User: The target is an anti-sigma factor antagonist from Micromonospora, possibly just one domain of it.

Target sequence: MSVVGDRFVSMEQRDDRLHMEITVADHAVEMRATGEVDIATVGAFRSALWAAPARPALRLDLSGVSLLSAAGVRALVAAHLRVRARGGELVLLRPDPVVERVLRATGLHRVIPIVDPCSDRELVPC

Starting antibody Fv: VH: QVQLQQPGAELVKPGTSMKLSCKASGYDITGHFMHWVKQRPGQGLEWIGMILPLLGFIKYNENFKSKATLTVDKSSSTAYMQFSSLTSEDSAVYYCVRDHDDESSSSLLLDYWGQGTTLTVSS VL: DIVLTQSPASLAVSLGQRATISCRASESVIWSGEIGLHWYQQKPGQPPKLLIFRASTLQSGIPVRFSGSGSRTDFTLTINPVEADDVATYYCHQGNPDSLTFGSGTKLEIK

How does this design sit?

Expert: Every structure and binding verdict here is computed rather than measured. Numbering is sequential along each chain. HC and LC mark the binder's heavy and light chains; unmarked residues are the target's.

The Fv covers a mostly helical patch. Its CDR-H3 loop surrounds Arg110, while CDR-H2 lies against Val77, Leu81, Thr106, Leu108 and Val111. The LC meets Arg84 and the stretch from Arg110 to Pro113. Each round is compared with the template, the best design so far.

User: HC Asp99 forms a salt bridge with Arg110, while HC Asp102 has no steady partner. How would binding shift with HC D99L and D102L?

Expert: It would likely weaken sharply, so the template stays. No reliable bound arrangement emerges. Leucine cannot balance arginine's charge, which makes the lost bridge a suspect, though both substitutions remove an acid.

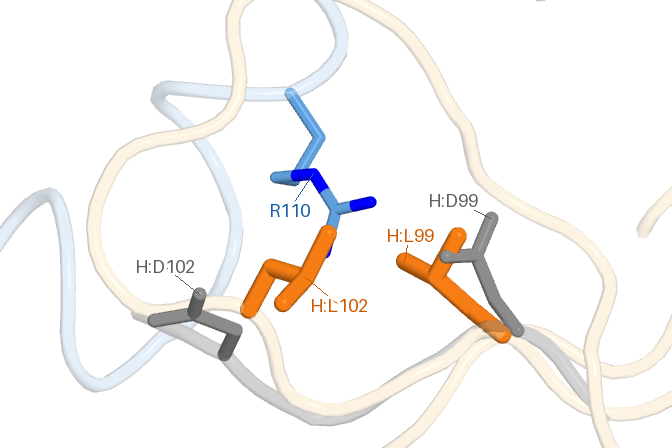
HC D99L and D102L near Arg110, overlaid on the template's pose, with old side chains gray, new ones orange and target residues blue. Each close-up shows one of several predicted models, with close polar atoms joined by dashes; the text counts only contacts that most of the models share.

User: HC Ser107 makes a backbone hydrogen bond to Arg110, and LC Ser32 touches Pro113. What is your estimate for HC S107W with LC S32V?

Expert: Much weaker binding, by this estimate, and both are dropped. The model cannot place the binder with confidence. Tryptophan may be too bulky for this loop, but the pair cannot establish that.

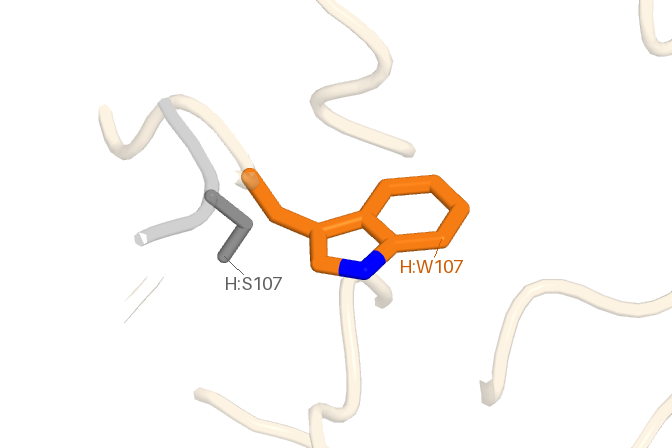
HC S107W overlaid on the template's pose, with no target residue close enough to draw.

User: HC Leu55 rests against Val77, Thr106 and Leu108, and LC Pro97 against Val111. Is HC L55E with LC P97F bad news for binding?

Expert: Yes, very bad news in the prediction, so neither stays. The docking becomes uncertain. Burying glutamate on a greasy patch is probably costly, and replacing proline could also reshape CDR-L3.

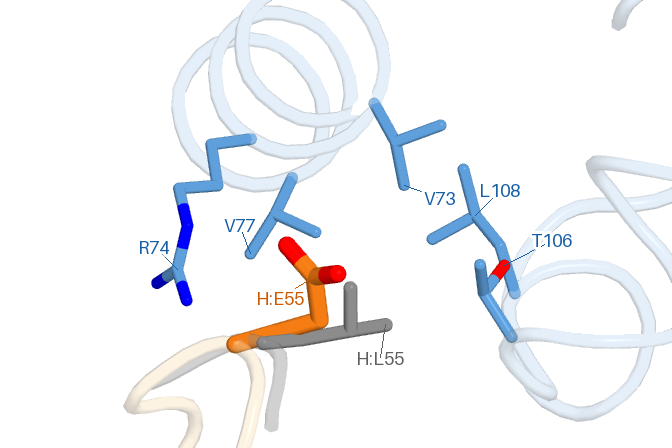
HC L55E overlaid on the template's pose, near Val77, Thr106 and Leu108.

User: HC Phe57 contacts Leu81 and Val111. HC Glu103 lies against Arg104 and Ala105, with backbone hydrogen bonds to Arg104 and His109. Would HC F57Y and E103R be worth keeping?

Expert: Yes, predicted binding improves, and both enter the template. HC Tyr57 keeps Val111 and trades Leu81 for His80, which it touches and hydrogen-bonds. HC Arg103 retains the Arg104 bond, loses the one to His109 and bonds to Ala105's backbone. Either new bond might help.

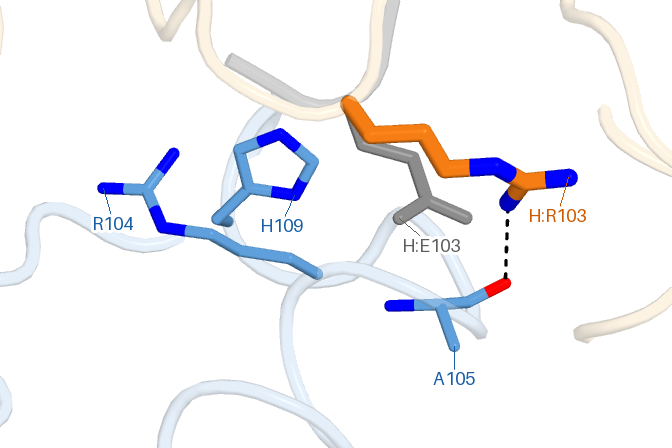
HC E103R beside Arg104, Ala105 and His109.

User: In this template, LC Ser32 touches Pro113 and hydrogen-bonds to Ile114's backbone. Which direction does binding take with LC S32V alone?

Expert: Upward: modelled binding improves, and valine is carried forward. It keeps the Pro113 contact, although the Ile114 bond and HC Tyr57's bond to His80 disappear. A small nonpolar side chain probably suits the proline ring. This also points to HC S107W as the problem in round two.

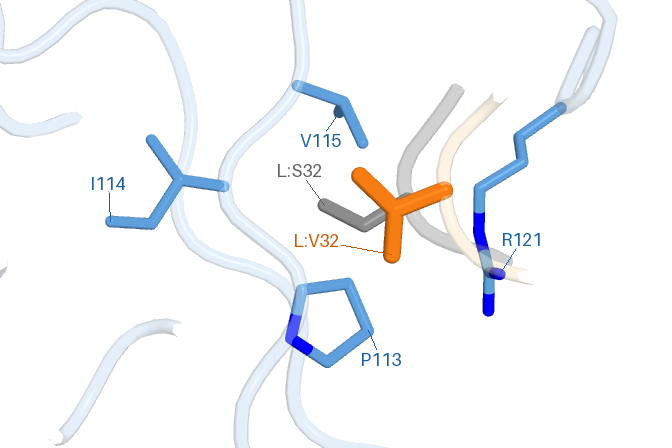
LC S32V near Pro113 and Ile114.

User: HC Arg103 now makes backbone hydrogen bonds to Arg104 and His109, and HC Leu108 leans on Arg110. Do HC R103P and L108W make a better or worse binder?

Expert: A far worse one, as predicted, so the template holds. HC Pro103 bonds to and touches Arg104 but loses His109. HC Trp108 covers Arg110 and Val111, while HC Phe33 moves from those two to Gly107 and Leu108. The large ring may be displacing it.

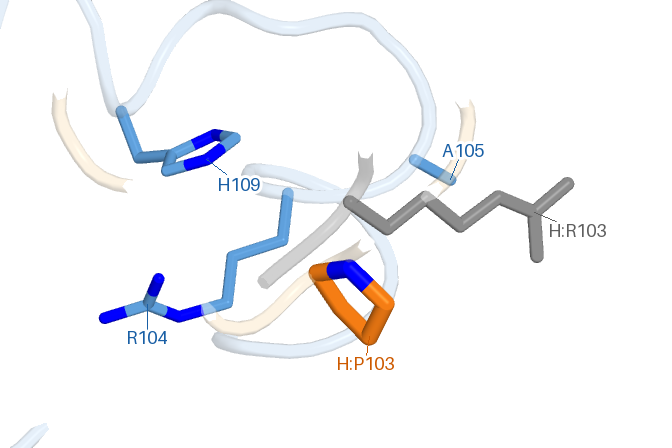
HC R103P beside Arg104, Ala105 and His109.

User: HC Leu52 only grazes Thr106 and Gly107, and HC Arg103 has those same two backbone bonds. How would binding shift with HC L52K and R103P?

Expert: It would probably strengthen, and both join the template. HC Lys52 hydrogen-bonds to Thr106's backbone, while HC Pro103 keeps both bonds and nestles against Arg104. Nearby, HC Leu54 trades Thr106 for a backbone bond to Arg74, and HC Tyr57 gains Val77. Lysine may supply a useful donor and proline may steady the loop, but their contributions are not separated.

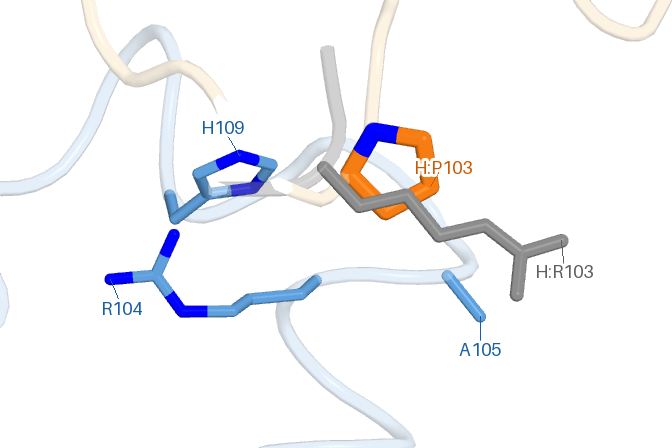
HC R103P with Arg104, Ala105 and His109.

User: HC Leu54 has that backbone bond to Arg74, and HC Leu108 still meets Arg110. What is your estimate for HC L54G with L108W?

Expert: Binding weakens greatly, by this estimate, and neither is kept. HC Gly54 only brushes Arg74, perhaps because glycine loosens the loop. HC Trp108 again covers Arg110 and Val111, and HC Phe33 loses both.

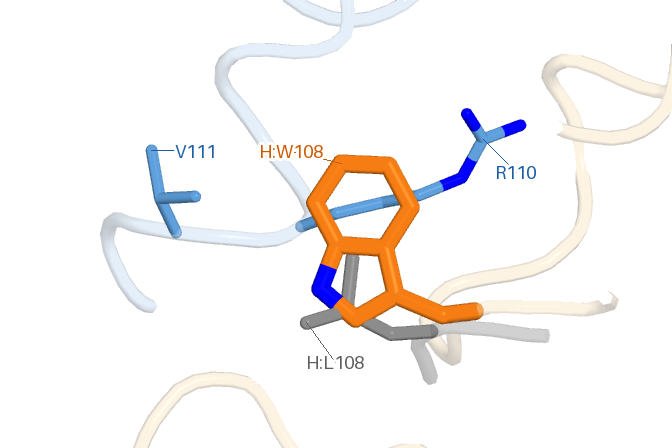
HC L108W beside Arg110 and Val111.

User: Is HC L108W by itself bad news, given the leucine's contact with Arg110?

Expert: Yes, predicted binding falls, though less steeply, and leucine stays. Tryptophan touches Arg110 and Val111 and bonds to Arg110's backbone, but HC Phe33 loses its Arg110 contact and HC Ser106 its bond there. All three HC Trp108 variants pull HC Phe33 off Arg110, suggesting that crowding outweighs the added contacts.

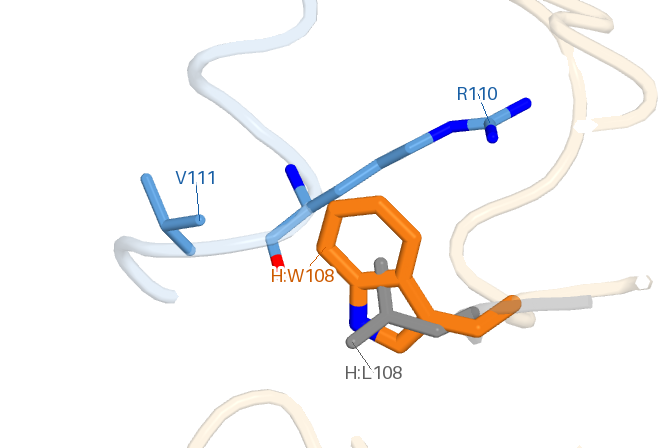
HC L108W alone, with Arg110 and Val111.

User: HC Leu109 scarcely reaches Arg110, and LC Asp98 forms a salt bridge with Arg84. Would HC L109M with LC D98M be worth keeping?

Expert: No, computed binding declines, so both are discarded. HC Met109 remains marginal, while LC Met98 lies against Arg84 without pairing with its charge. The lost bridge is the likelier cause.

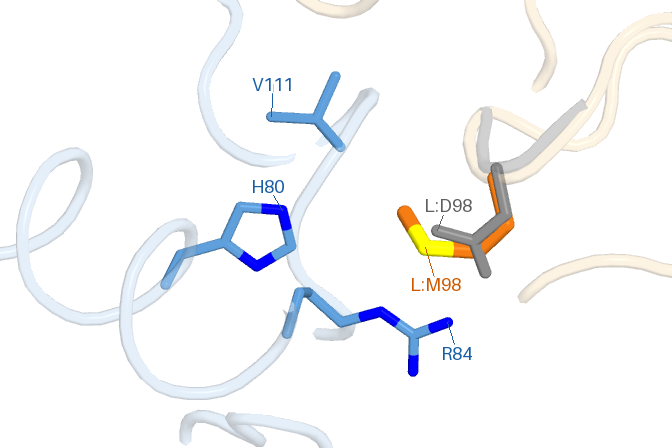
LC D98M near His80, Arg84 and Val111.

User: HC Leu55 sits against Val77, Thr106 and Leu108, and HC Ser105 makes a backbone bond to His109. Which direction does binding take with HC L55V and S105F?

Expert: Steeply downward in the prediction, leaving the template unchanged. No dependable complex emerges. Valine may be too short for its patch, or phenylalanine too large for CDR-H3.

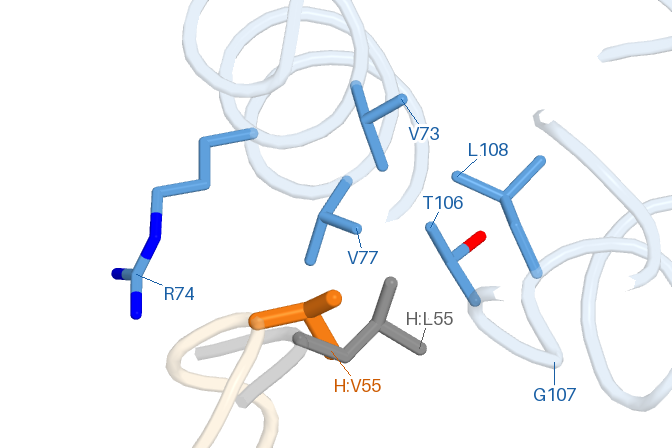
HC L55V overlaid on the template's pose, near Val77, Thr106 and Leu108.

User: HC Asp101 forms a salt bridge with Arg110 here, and LC Trp31 lies against Val111 and Pro113. Do HC D101G and LC W31K make a better or worse binder?

Expert: A much worse one, by prediction, and neither is adopted. HC Gly101 hardly reaches Arg110, LC Lys31 finds no stable partner, and HC Phe33 and HC Ser106 lose Arg110. Removing either the charge pair or the aromatic cover could account for it.

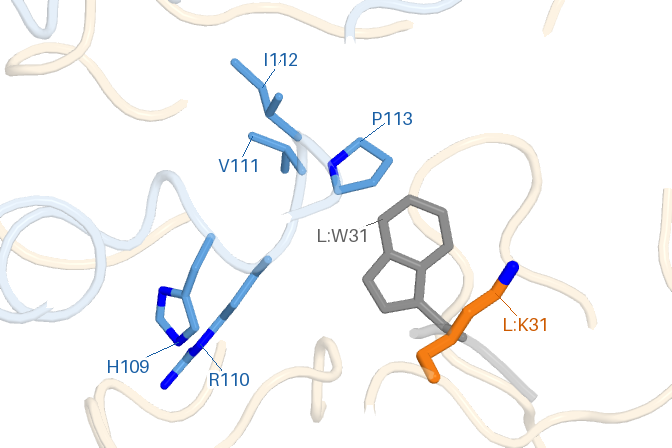
LC W31K near Arg110, Val111 and Pro113.

User: HC Leu55 contacts Val77, Thr106 and Leu108, while HC Tyr57 contacts Val77, Leu81 and Val111. How would binding shift with HC L55F and Y57N?

Expert: It would likely weaken drastically, so the template stands. The binder's placement becomes unreliable. Small, polar asparagine probably covers this hydrophobic surface poorly, though the phenylalanine may contribute.

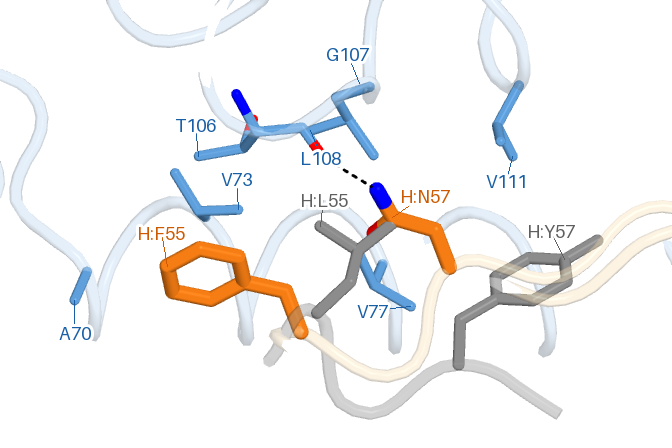
HC L55F and Y57N near Val77, Thr106, Leu108 and Val111.

User: HC Ser106 makes a backbone bond to Arg110, and HC Leu55 has the same three partners. What is your estimate for HC L55F with S106Y?

Expert: Binding weakens, by this estimate, and both are set aside. HC Phe55 keeps those partners and adds Val73. HC Tyr106 retains the Arg110 bond, bonds to Arg104 and touches His109. The contacts do not readily explain the decline, although HC Phe33 again loses Arg110.

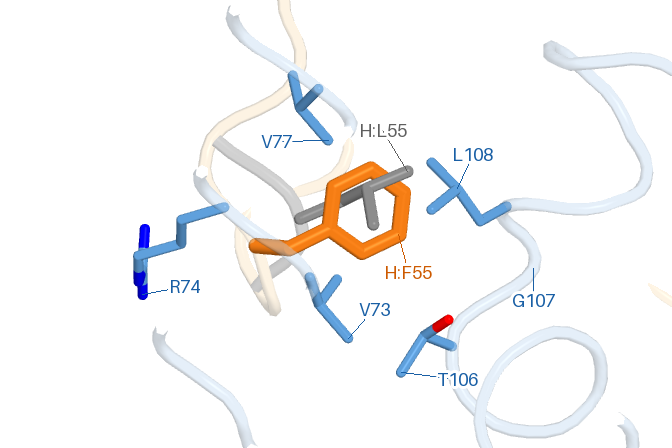
HC L55F near Val73, Val77, Thr106 and Leu108.

User: LC Val32 rests against Pro113. Is LC V32K bad news for binding?

Expert: Yes, the predicted loss is large, and valine stays. Lysine still touches Pro113, but HC Phe33 and HC Ser106 lose Arg110, and HC Lys59 ends up near the like-charged Arg84. A long, positive side chain may unsettle the fit on this arginine-rich face.

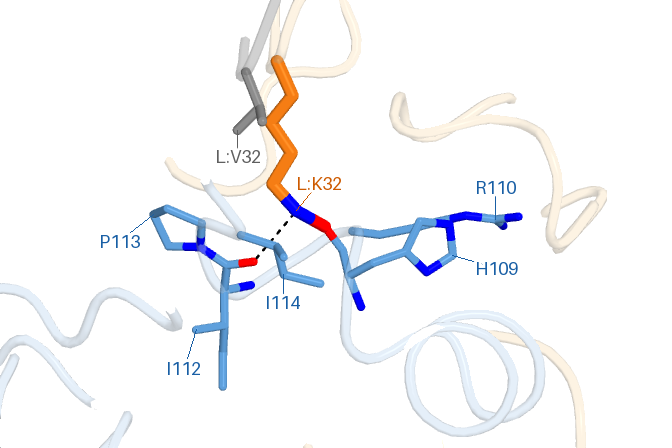
LC V32K near Arg110, Pro113 and Ile114.

User: Which design comes out best, and what does this target want?

Expert: The template from round seven, carrying HC L52K, F57Y and E103P with LC S32V. It is predicted to bind far better than the start, with a confidently modelled interface.

Its sequence: VH: QVQLQQPGAELVKPGTSMKLSCKASGYDITGHFMHWVKQRPGQGLEWIGMIKPLLGYIKYNENFKSKATLTVDKSSSTAYMQFSSLTSEDSAVYYCVRDHDDPSSSSLLLDYWGQGTTLTVSS VL: DIVLTQSPASLAVSLGQRATISCRASESVIWVGEIGLHWYQQKPGQPPKLLIFRASTLQSGIPVRFSGSGSRTDFTLTINPVEADDVATYYCHQGNPDSLTFGSGTKLEIK

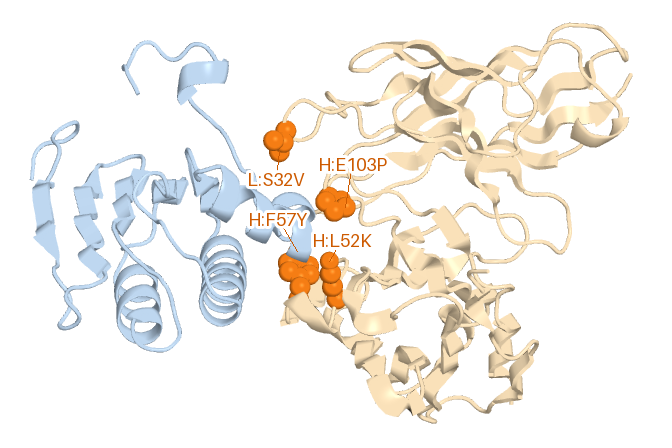
The whole final complex, with the target pale blue, the binder pale orange and side chains that differ from the start as orange spheres.

The predictions favor keeping Arg110 surrounded: acids at HC 99 and 101, small serines at HC 105 to 107 making backbone bonds to it and His109, and HC Phe33 and HC Leu108 against it. They also favor an acid at LC 98 for Arg84.

The hydrophobic surface appears to want leucine at HC 55, an aromatic at HC 57, tryptophan at LC 31 and compact valine at LC 32, beside Pro113. Lysine at HC 52, bonding to Thr106's backbone, and proline at HC 103 are favored as a pair.

The clearest things to avoid are tryptophan at HC 108 and lysine at LC 32, each tested alone. Paired substitutions also argue against removing salt bridges, putting polar groups on the hydrophobic patch, or adding bulk to the serine stretch. Extra contacts tend not to pay in these models when they disturb the arrangement around Arg110.